Target, a DUF2155 domain-containing protein from Hyphomicrobiales: MALRQTLCVSMLVAASPAPAAEDFIDGVYLQSEELCAQAKKGKLQDVIEAGNIVLSARGLEGVEYNCEFLQVTKASRSPSWAVTAICQEPGFVFPDVLSVTQMSPKQIDLVSVRPVDDESEQAGNGGSYFHCEGVALP

Starting antibody Fv: VH: QVQLVQSGAEVKKPGASVKVSCKGSGYTFIVYVMHWVRQAPGQRLEWIGEINPARGRTRYNQKFKGRVTLTVDISASTAYMELSSLRSEDTAVYYCARILLVKNKHDIWGQGTLVTVSS VL: DVVMTQSPLSLPVTPGEPASISCRSSQSLVYSKGYTYLNWYLQKPGQSPQLLIYGGSNRASGVPDRFSGSGSGTDFTLKISRVEAEDVGVYYCMQHLFRPLTFGQGTKVEIK

This is the structural model for those sequences.
């Protein structure tokens, strides 16, 4: 009787956490292959501190900007994920919703629901990101 | 040796445009944001905008709304600033600068380009 | 825009004496991870600005020990412990946390 109840609890635990992080993107991505070359020379922190944004499973990260990815949902009909995020910059916190699409083995494209807008200074989370093979997150 | 070398002085009439170049050498151009700053006679330094070469992404001071365009030619390691609809108050020395964060022990500034706007 | 206010605007000094320049920001220049986004520049006559202090208190490469920066999130001070003749020029504080980047009015340091 107790062993059957333990098995039910184990099944609930196994089904509860969504495995989106295990299925999601892995590694470090930068906005050009040349930036990845610099990061491979052990200069990832310098690349970030120069004003460039890193994409990883955790989100978008820079010195003056970050977006934390909160919910990741895999699409069934494309190599894509829908992502909800909270982004912040000095004096401003805002939500975003992004599509993240594996375009090729080396390239991920992001599309944001937020319009590109010069007035918000950090608008436009969209763009192409390139995998930096062998580069680890700090 | 890291350098930023700017194009020469220019004299323009009101209503014209000017395009100033800034060639970087001695560093990996695509990695670093390029800033543009000007200084009118007797005035403080004034930020014009910035460009990230990797994506061509720009941010502009709203004071120059619609009159300034920043571009790069990565293969030439050169940044450009174009200012249109020139007015006499645009007479200034224009600088390009690589301004970095707290770990950068050395900023790099161009030598400056005097733009004179007179009728 | 973040307003940067310097004092004094003119500072005649005798060589060998100390000098002090204040800079006040209308907003805190400290952001996540405790970075301070304040630089000090010297513009010597006829030259481009030269970085003296970054991060509020760190000397740039080749800057003599007589220069020091200090301050909190809104109030900053540049000190020259003993002014030398080559220190003449206009000193600017600049914030680079917020856009547009903004500079103080400048403090003209002269030998009297």
């Amino acid at each position: 009787m107790a062993l059957r109840q333990t098995l039910c609890v184990s099944m609930l635990v196994a089904a509860s956490p969504a495995p989106a992080a295990e299925d999601f993107i892995d590694g470090v991505y930068l906005q050009s292959e040349e930036l990845c070359a610099q990061a491979k020379k052990g200069k990832l922190q310098d690349v970030i501190e120069a004003g460039n944004i890193v994409l990883s499973a955790r989100g978008l990260e820079g010195v003056e900007y970050n977006c934390e990815f909160l919910q990741v949902t895999k699409a069934s009909r494309s190599p894509s994920w829908a992502v909800t995020a909270i982004c912040q910059e000095p004096g401003f916190v805002f939500p975003d919703v992004l599509s993240v699409t594996q375009m090729s083995p080396k390239q991920i494209d992001l599309v944001s629901v937020r319009p590109v807008d010069d007035e918000s200074e950090q608008a436009g989370n969209g763009g192409s990101y390139f995998h930096c093979e062998g580069v680890a997150l700090p | 040796q890291v350098q930023l070398v700017q194009s020469g002085a220019e004299v323009k009439k009101p209503g014209a445009s000017v395009k100033v170049s800034c060639k970087g050498s001695g560093y990996t151009f695509i990695v670093y944001v390029m800033h543009w700053v000007r200084q009118a006679p007797g005035q403080r330094l004034e930020w014009i905008g910035e460009i990230n070469p990797a994506r061509g992404r720009t941010r502009y001071n709203q004071k120059f709304k619609g009159r300034v365009t920043l571009t790069v030619d990565i293969s030439a390691s050169t940044a450009y600033m174009e200012l249109s609809s020139l007015r006499s108050e645009d007479t200034a020395v224009y600088y390009c600068a690589r301004i970095l964060l707290v770990k950068n022990k050395h900023d790099i500034w161009g030598q400056g380009t005097l733009v004179t706007v007179s009728s | 825009d973040v307003v940067m206010t310097q004092s004094p605007l003119s500072l005649p000094v005798t060589p060998g004496e100390p000098a002090s320049i204040s800079c006040r920001s209308s907003q805190s220049l400290v952001y996540s991870k405790g970075y301070t986004y304040l630089n000090w520049y010297l513009q010597k006559p006829g030259q481009s600005p030269q970085l003296l202090i970054y991060g509020g208190s760190n000397r740039a490469s080749g800057v003599p020990d007589r220069f020091s920066g200090s301050g909190s999130g809104t109030d900053f001070t540049l000190k020259i412990s003993r002014v030398e003749a080559e220190d003449v020029g206009v000193y600017y504080c600049m914030q680079h946390l917020f856009r547009p980047l903004t500079f103080g009015q400048g403090t003209k340091v002269e030998i009297k």

Numbering runs sequentially along each chain. The heavy chain meets helical target residues Glu34, Leu35, Gln38, Glu49 and Ala50, plus nearby loops, while the light chain meets target loop residues Val63, Glu64 and Pro90. All structures and outcomes here are computed, with no measurements behind them.

## Round 1

What follows from heavy-chain R55L/L101H with light-chain Y31M? Heavy-chain Arg55 touches target Gln31 and hydrogen-bonds to the target Gly126 backbone, and heavy-chain Leu101 touches target Val63. Light-chain Tyr31 rests against target Glu64 and Pro90.

Prediction: The variant is predicted to bind worse than the start. His101 adds contact with target Glu49, but Leu55 loses the hydrogen bond and Met31 loses target Pro90, which may outweigh that gain.

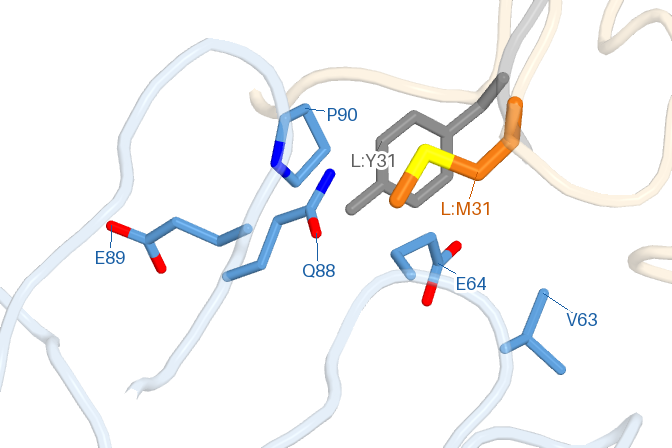
Light-chain Y31M, with the old side chain gray, the new one orange, and target residues including Glu64 and Pro90 blue. Throughout, dashed lines are the polar contacts of just the one model drawn; a bond that most other predictions lack is treated as absent in the text.

## Round 2

How does heavy-chain V31L/A54M fare? Both original residues touch target Leu35. Val31 also meets target Gln38 and Val47, and its backbone hydrogen-bonds to target Asn52.

Prediction: The modelled interface deteriorates sharply, and no reliable pose emerges. There may be too little room around target Leu35 for two larger side chains.

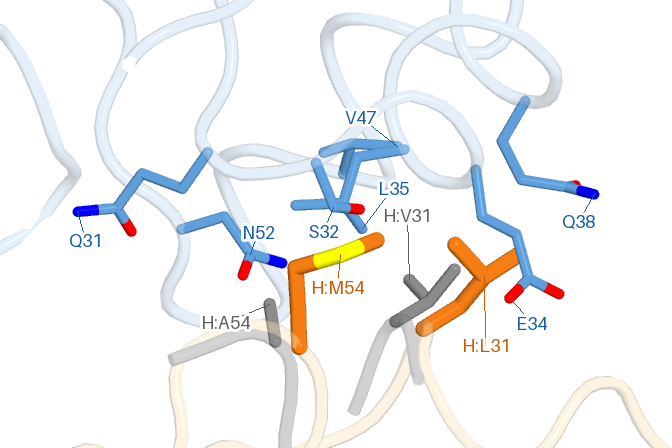
Heavy-chain V31L/A54M, overlaid on the earlier pose near target Leu35 and Gln38.

## Round 3

What about heavy-chain R55Y/L100E with light-chain L97F? Arg55 contacts target Gln31 and Gly126, Leu100 has no steady partner, and Leu97 lies against target Pro90.

Prediction: These substitutions are predicted to be severely damaging, leaving the antibody's placement uncertain. Trading positive charge for negative plausibly suits this acidic target poorly.

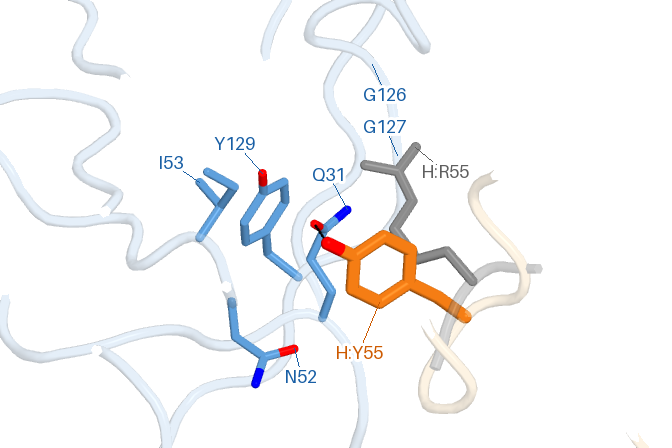
Heavy-chain R55Y with target Gln31 and Gly126.

## Round 4

What does light-chain Y31R/Y37I do? Tyr31 covers target Glu64 and Pro90, and Tyr37 touches target Val63.

Prediction: The pair is predicted to destabilize the complex greatly. No dependable pose shows why, though removing both rings may cost too much nonpolar contact.

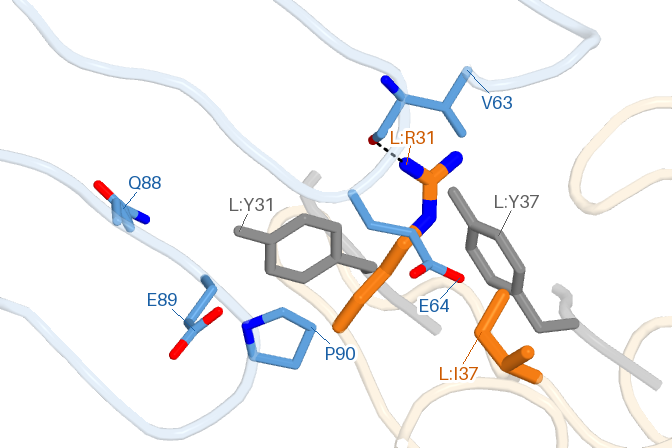
Light-chain Y31R/Y37I with target Val63, Glu64 and Pro90.

## Round 5

How does heavy-chain R59Q with light-chain R99N compare? Arg59 hydrogen-bonds to the target Glu121 backbone, and Arg99 forms a salt bridge with target Glu64.

Prediction: This variant is predicted to bind far worse and cannot be placed reliably. Shorter, neutral side chains probably offer less reach and less attraction to an acidic surface. The start remains the running best.

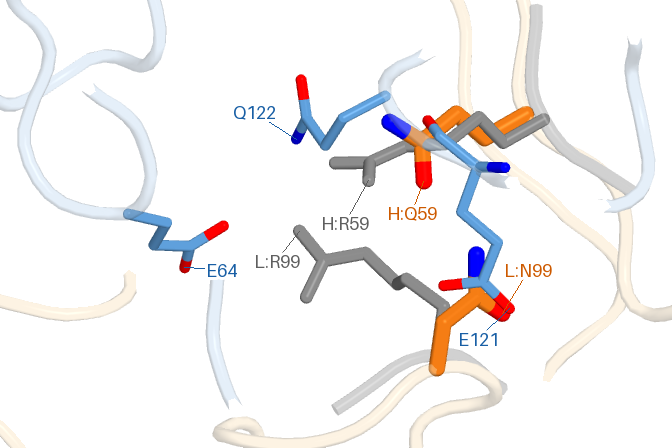
Heavy-chain R59Q and light-chain R99N, overlaid on the earlier pose near target Glu64 and Glu121.

## Round 6

What comes of heavy-chain L101Y with light-chain Y31T? Leu101 touches target Val63, and Tyr31 touches target Glu64 and Pro90.

Prediction: The modelled interface improves greatly, making this the running best. Light-chain Thr31 and Tyr37 now hydrogen-bond to target Glu64, which gains contact with light-chain Leu97 but loses its salt bridge to light-chain Arg99. Heavy-chain Val33 reaches target Gly51, while heavy-chain Tyr101 only grazes target Glu49. The smaller threonine may let the glutamate settle among hydrogen-bond donors, although neither substitution is tested alone.

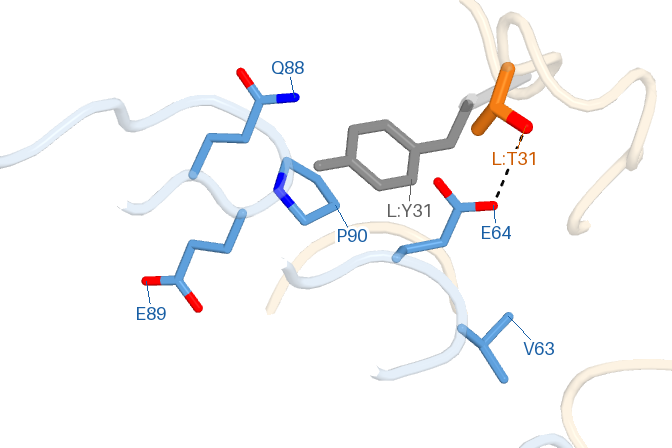
Light-chain Y31T with target Glu64 and Pro90.

## Round 7

What happens with heavy-chain Y32L and light-chain T31K? Tyr32 rests on target Ala50, and Thr31 hydrogen-bonds to target Glu64.

Prediction: The combination is predicted to be highly damaging, with no trustworthy pose. Lysine may be too long despite its complementary charge, and leucine may replace the ring poorly.

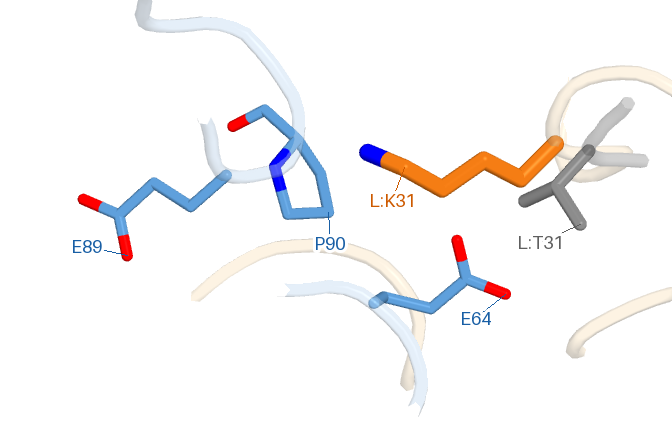
Light-chain T31K, overlaid on the earlier pose near target Glu64.

## Round 8

How about heavy-chain V31D with light-chain Y37H? Val31 contacts target Leu35, Gln38 and Asn52, and Tyr37 hydrogen-bonds to target Glu64.

Prediction: The variant is predicted to bind much worse, and its contacts are unresolved. A charge beside nonpolar target Leu35 could be costly, and histidine may fall short of the glutamate.

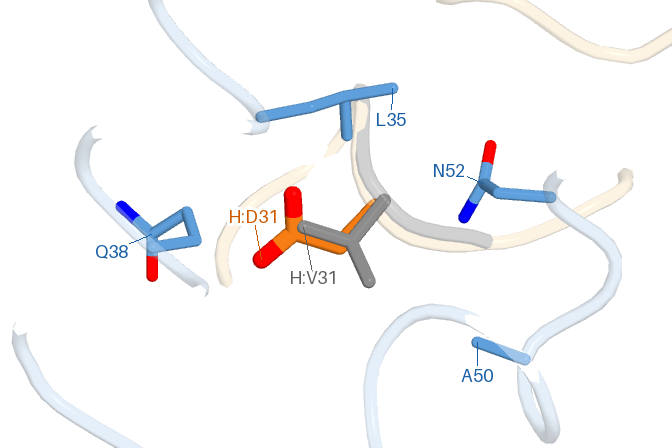
Heavy-chain V31D, overlaid on the earlier pose near target Leu35 and Gln38.

## Round 9

What results from heavy-chain V102F with light-chain T31Y? Val102 touches target Glu49, and Thr31 hydrogen-bonds to target Glu64.

Prediction: The modelled interface deteriorates markedly. Phe102 adds target Val63 and Tyr31 regains target Pro90, but the hydrogen bonds from light-chain positions 31 and 37 to target Glu64 disappear. Light-chain Leu97 also leaves that glutamate, and heavy-chain Val33 leaves target Gly51. The returning tyrosine probably crowds the glutamate out of place.

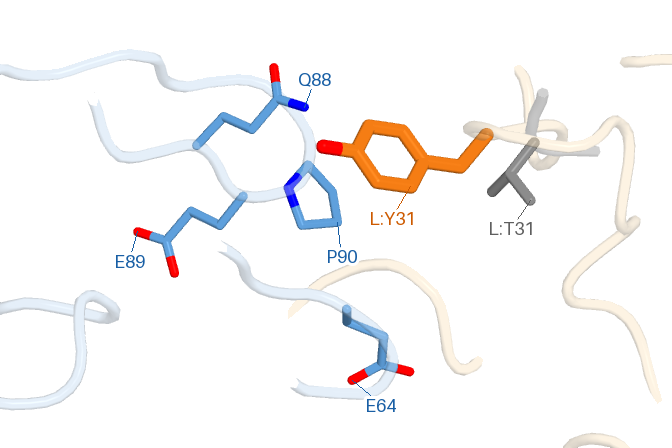
Light-chain T31Y with target Glu64 and Pro90.

## Round 10

Where does heavy-chain I30E/V33S with light-chain F98Q lead? Ile30 touches target Glu34, Val33 touches target Gly51, and Phe98 covers target Pro90 and Gly91.

Prediction: Together they are predicted to destabilize the complex severely, and no clear pose remains. Polar replacements likely weaken the packing, and Glu30 may repel target Glu34.

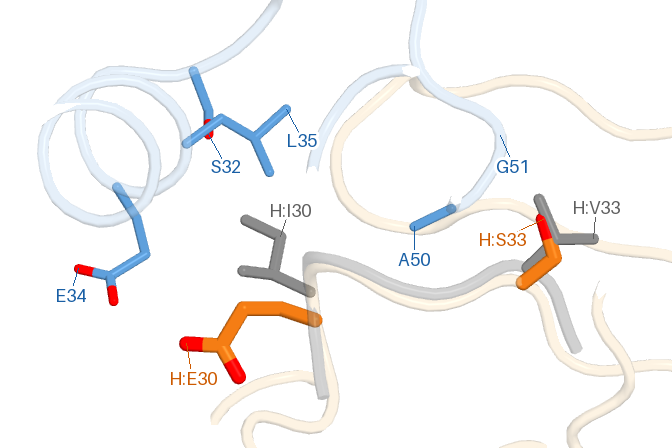
Heavy-chain I30E/V33S, overlaid on the earlier pose near target Glu34 and Gly51.

## Round 11

What is the effect of heavy-chain V33I/K103E with light-chain T31Y? Val33 touches target Gly51, Lys103 forms a salt bridge with target Glu49, and Thr31 hydrogen-bonds to target Glu64.

Prediction: This design is predicted to bind far worse. Ile33 keeps its contact, but Glu103 only brushes target Glu49. Tyr31 touches target Glu64 and Pro90, yet neither it nor light-chain Tyr37 hydrogen-bonds to the glutamate. Charge repulsion and crowding may both contribute.

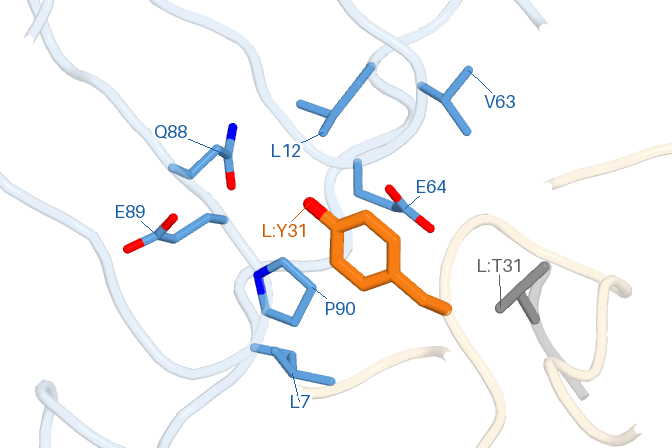
Light-chain T31Y with target Val63, Glu64 and Pro90.

## Round 12

How does heavy-chain I30R/Y32L perform? Ile30 lies against target Glu34, and Tyr32 against target Ala50.

Prediction: The pair is predicted to be very damaging, with no credible pose to explain it. Both variants carrying Y32L fare badly, suggesting without proof that the ring matters. The round 6 design remains the running best.

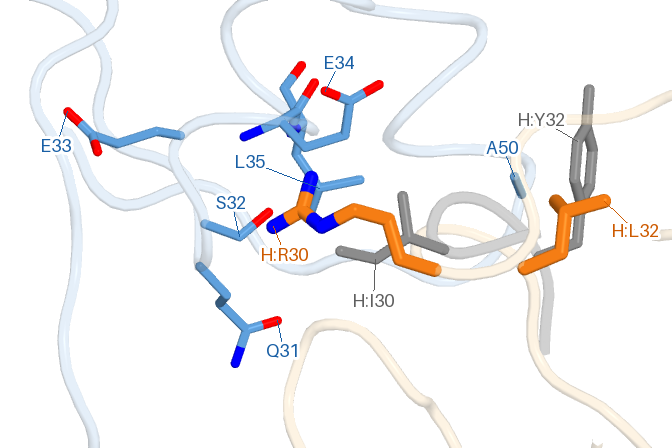
Heavy-chain I30R/Y32L, overlaid on the earlier pose near target Glu34 and Ala50.

## Round 13

What of heavy-chain N52A/Y101L with light-chain L101F? Heavy-chain Asn52 hydrogen-bonds to target Asn52 and the target Gly51 backbone, heavy-chain Tyr101 grazes target Glu49, and light-chain Leu101 has no lasting target contact.

Prediction: The set is predicted to be advantageous and becomes the running best. Heavy-chain Ala52 gives up the hydrogen bonds, but heavy-chain Leu101, Ala54 and Leu100 pick up target Val63, Gln31 and Ala50, respectively. Closer packing may repay the loss. Light-chain Phe101 makes no steady target contact, so its role is unexplained.

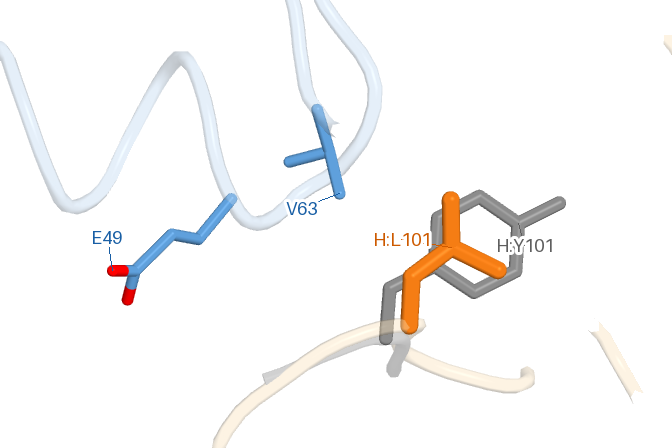
Heavy-chain Y101L with target Glu49 and Val63.

## Round 14

What does heavy-chain R55S with light-chain T31G bring? Arg55 touches target Gln31, and Thr31 hydrogen-bonds to target Glu64.

Prediction: The pair is predicted to stabilize the complex and is carried forward. Ser55 keeps target Gln31, though heavy-chain Ala54 loses it. Gly31 scarcely reaches target Glu64, but light-chain Ser32 now hydrogen-bonds to it through both backbone and side chain. Glycine may let the loop close around the carboxylate.

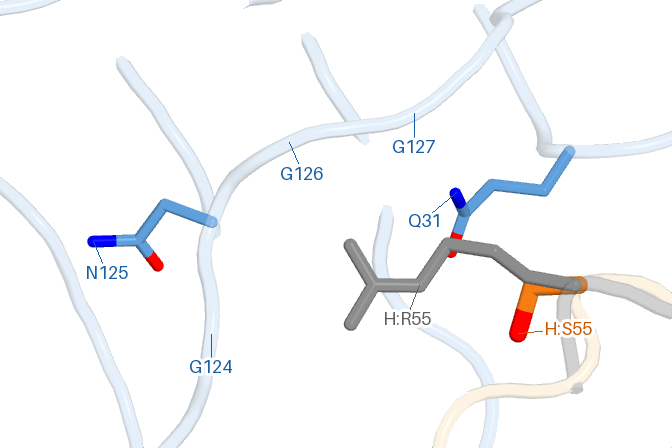
Heavy-chain R55S with target Gln31 and Gly126.

## Which design ranks highest?

The round 14 design is predicted to bind far better than the start, with a confidently modelled interface. Its net substitutions are heavy-chain N52A/R55S and light-chain Y31G/L101F.

Final sequence: VH: QVQLVQSGAEVKKPGASVKVSCKGSGYTFIVYVMHWVRQAPGQRLEWIGEIAPASGRTRYNQKFKGRVTLTVDISASTAYMELSSLRSEDTAVYYCARILLVKNKHDIWGQGTLVTVSS VL: DVVMTQSPLSLPVTPGEPASISCRSSQSLVGSKGYTYLNWYLQKPGQSPQLLIYGGSNRASGVPDRFSGSGSGTDFTLKISRVEAEDVGVYYCMQHLFRPFTFGQGTKVEIK

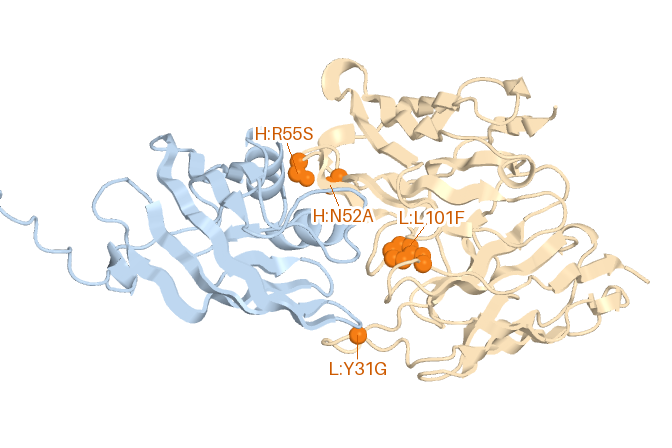
The final complex, with the target pale blue, the binder pale orange and side chains that differ from the start as orange spheres.

## What does this target want from a binder?

Substitutions always come in groups here, so preferences at single positions are inferences. The predictions favor hydrogen-bond donors around target Glu64, supplied by light-chain Ser32 and Tyr37, with a small glycine or threonine at light-chain position 31. Nearby, nonpolar light-chain Leu97 and Phe98 cover target Pro90.

On the heavy chain, they favor aliphatic Ile30 and Val31 and aromatic Tyr32 against the target helices, small side chains at 33, 52, 54 and 55, and Leu101 against target Val63. Positive charge suits the acidic surroundings, where heavy-chain Arg59 pairs with target Glu89 and light-chain Lys33 with target Glu61.

The predictions disfavor long or bulky side chains at light-chain position 31, extra bulk beside target Leu35, new acidic residues, and replacing heavy-chain Tyr32 or light-chain Tyr37.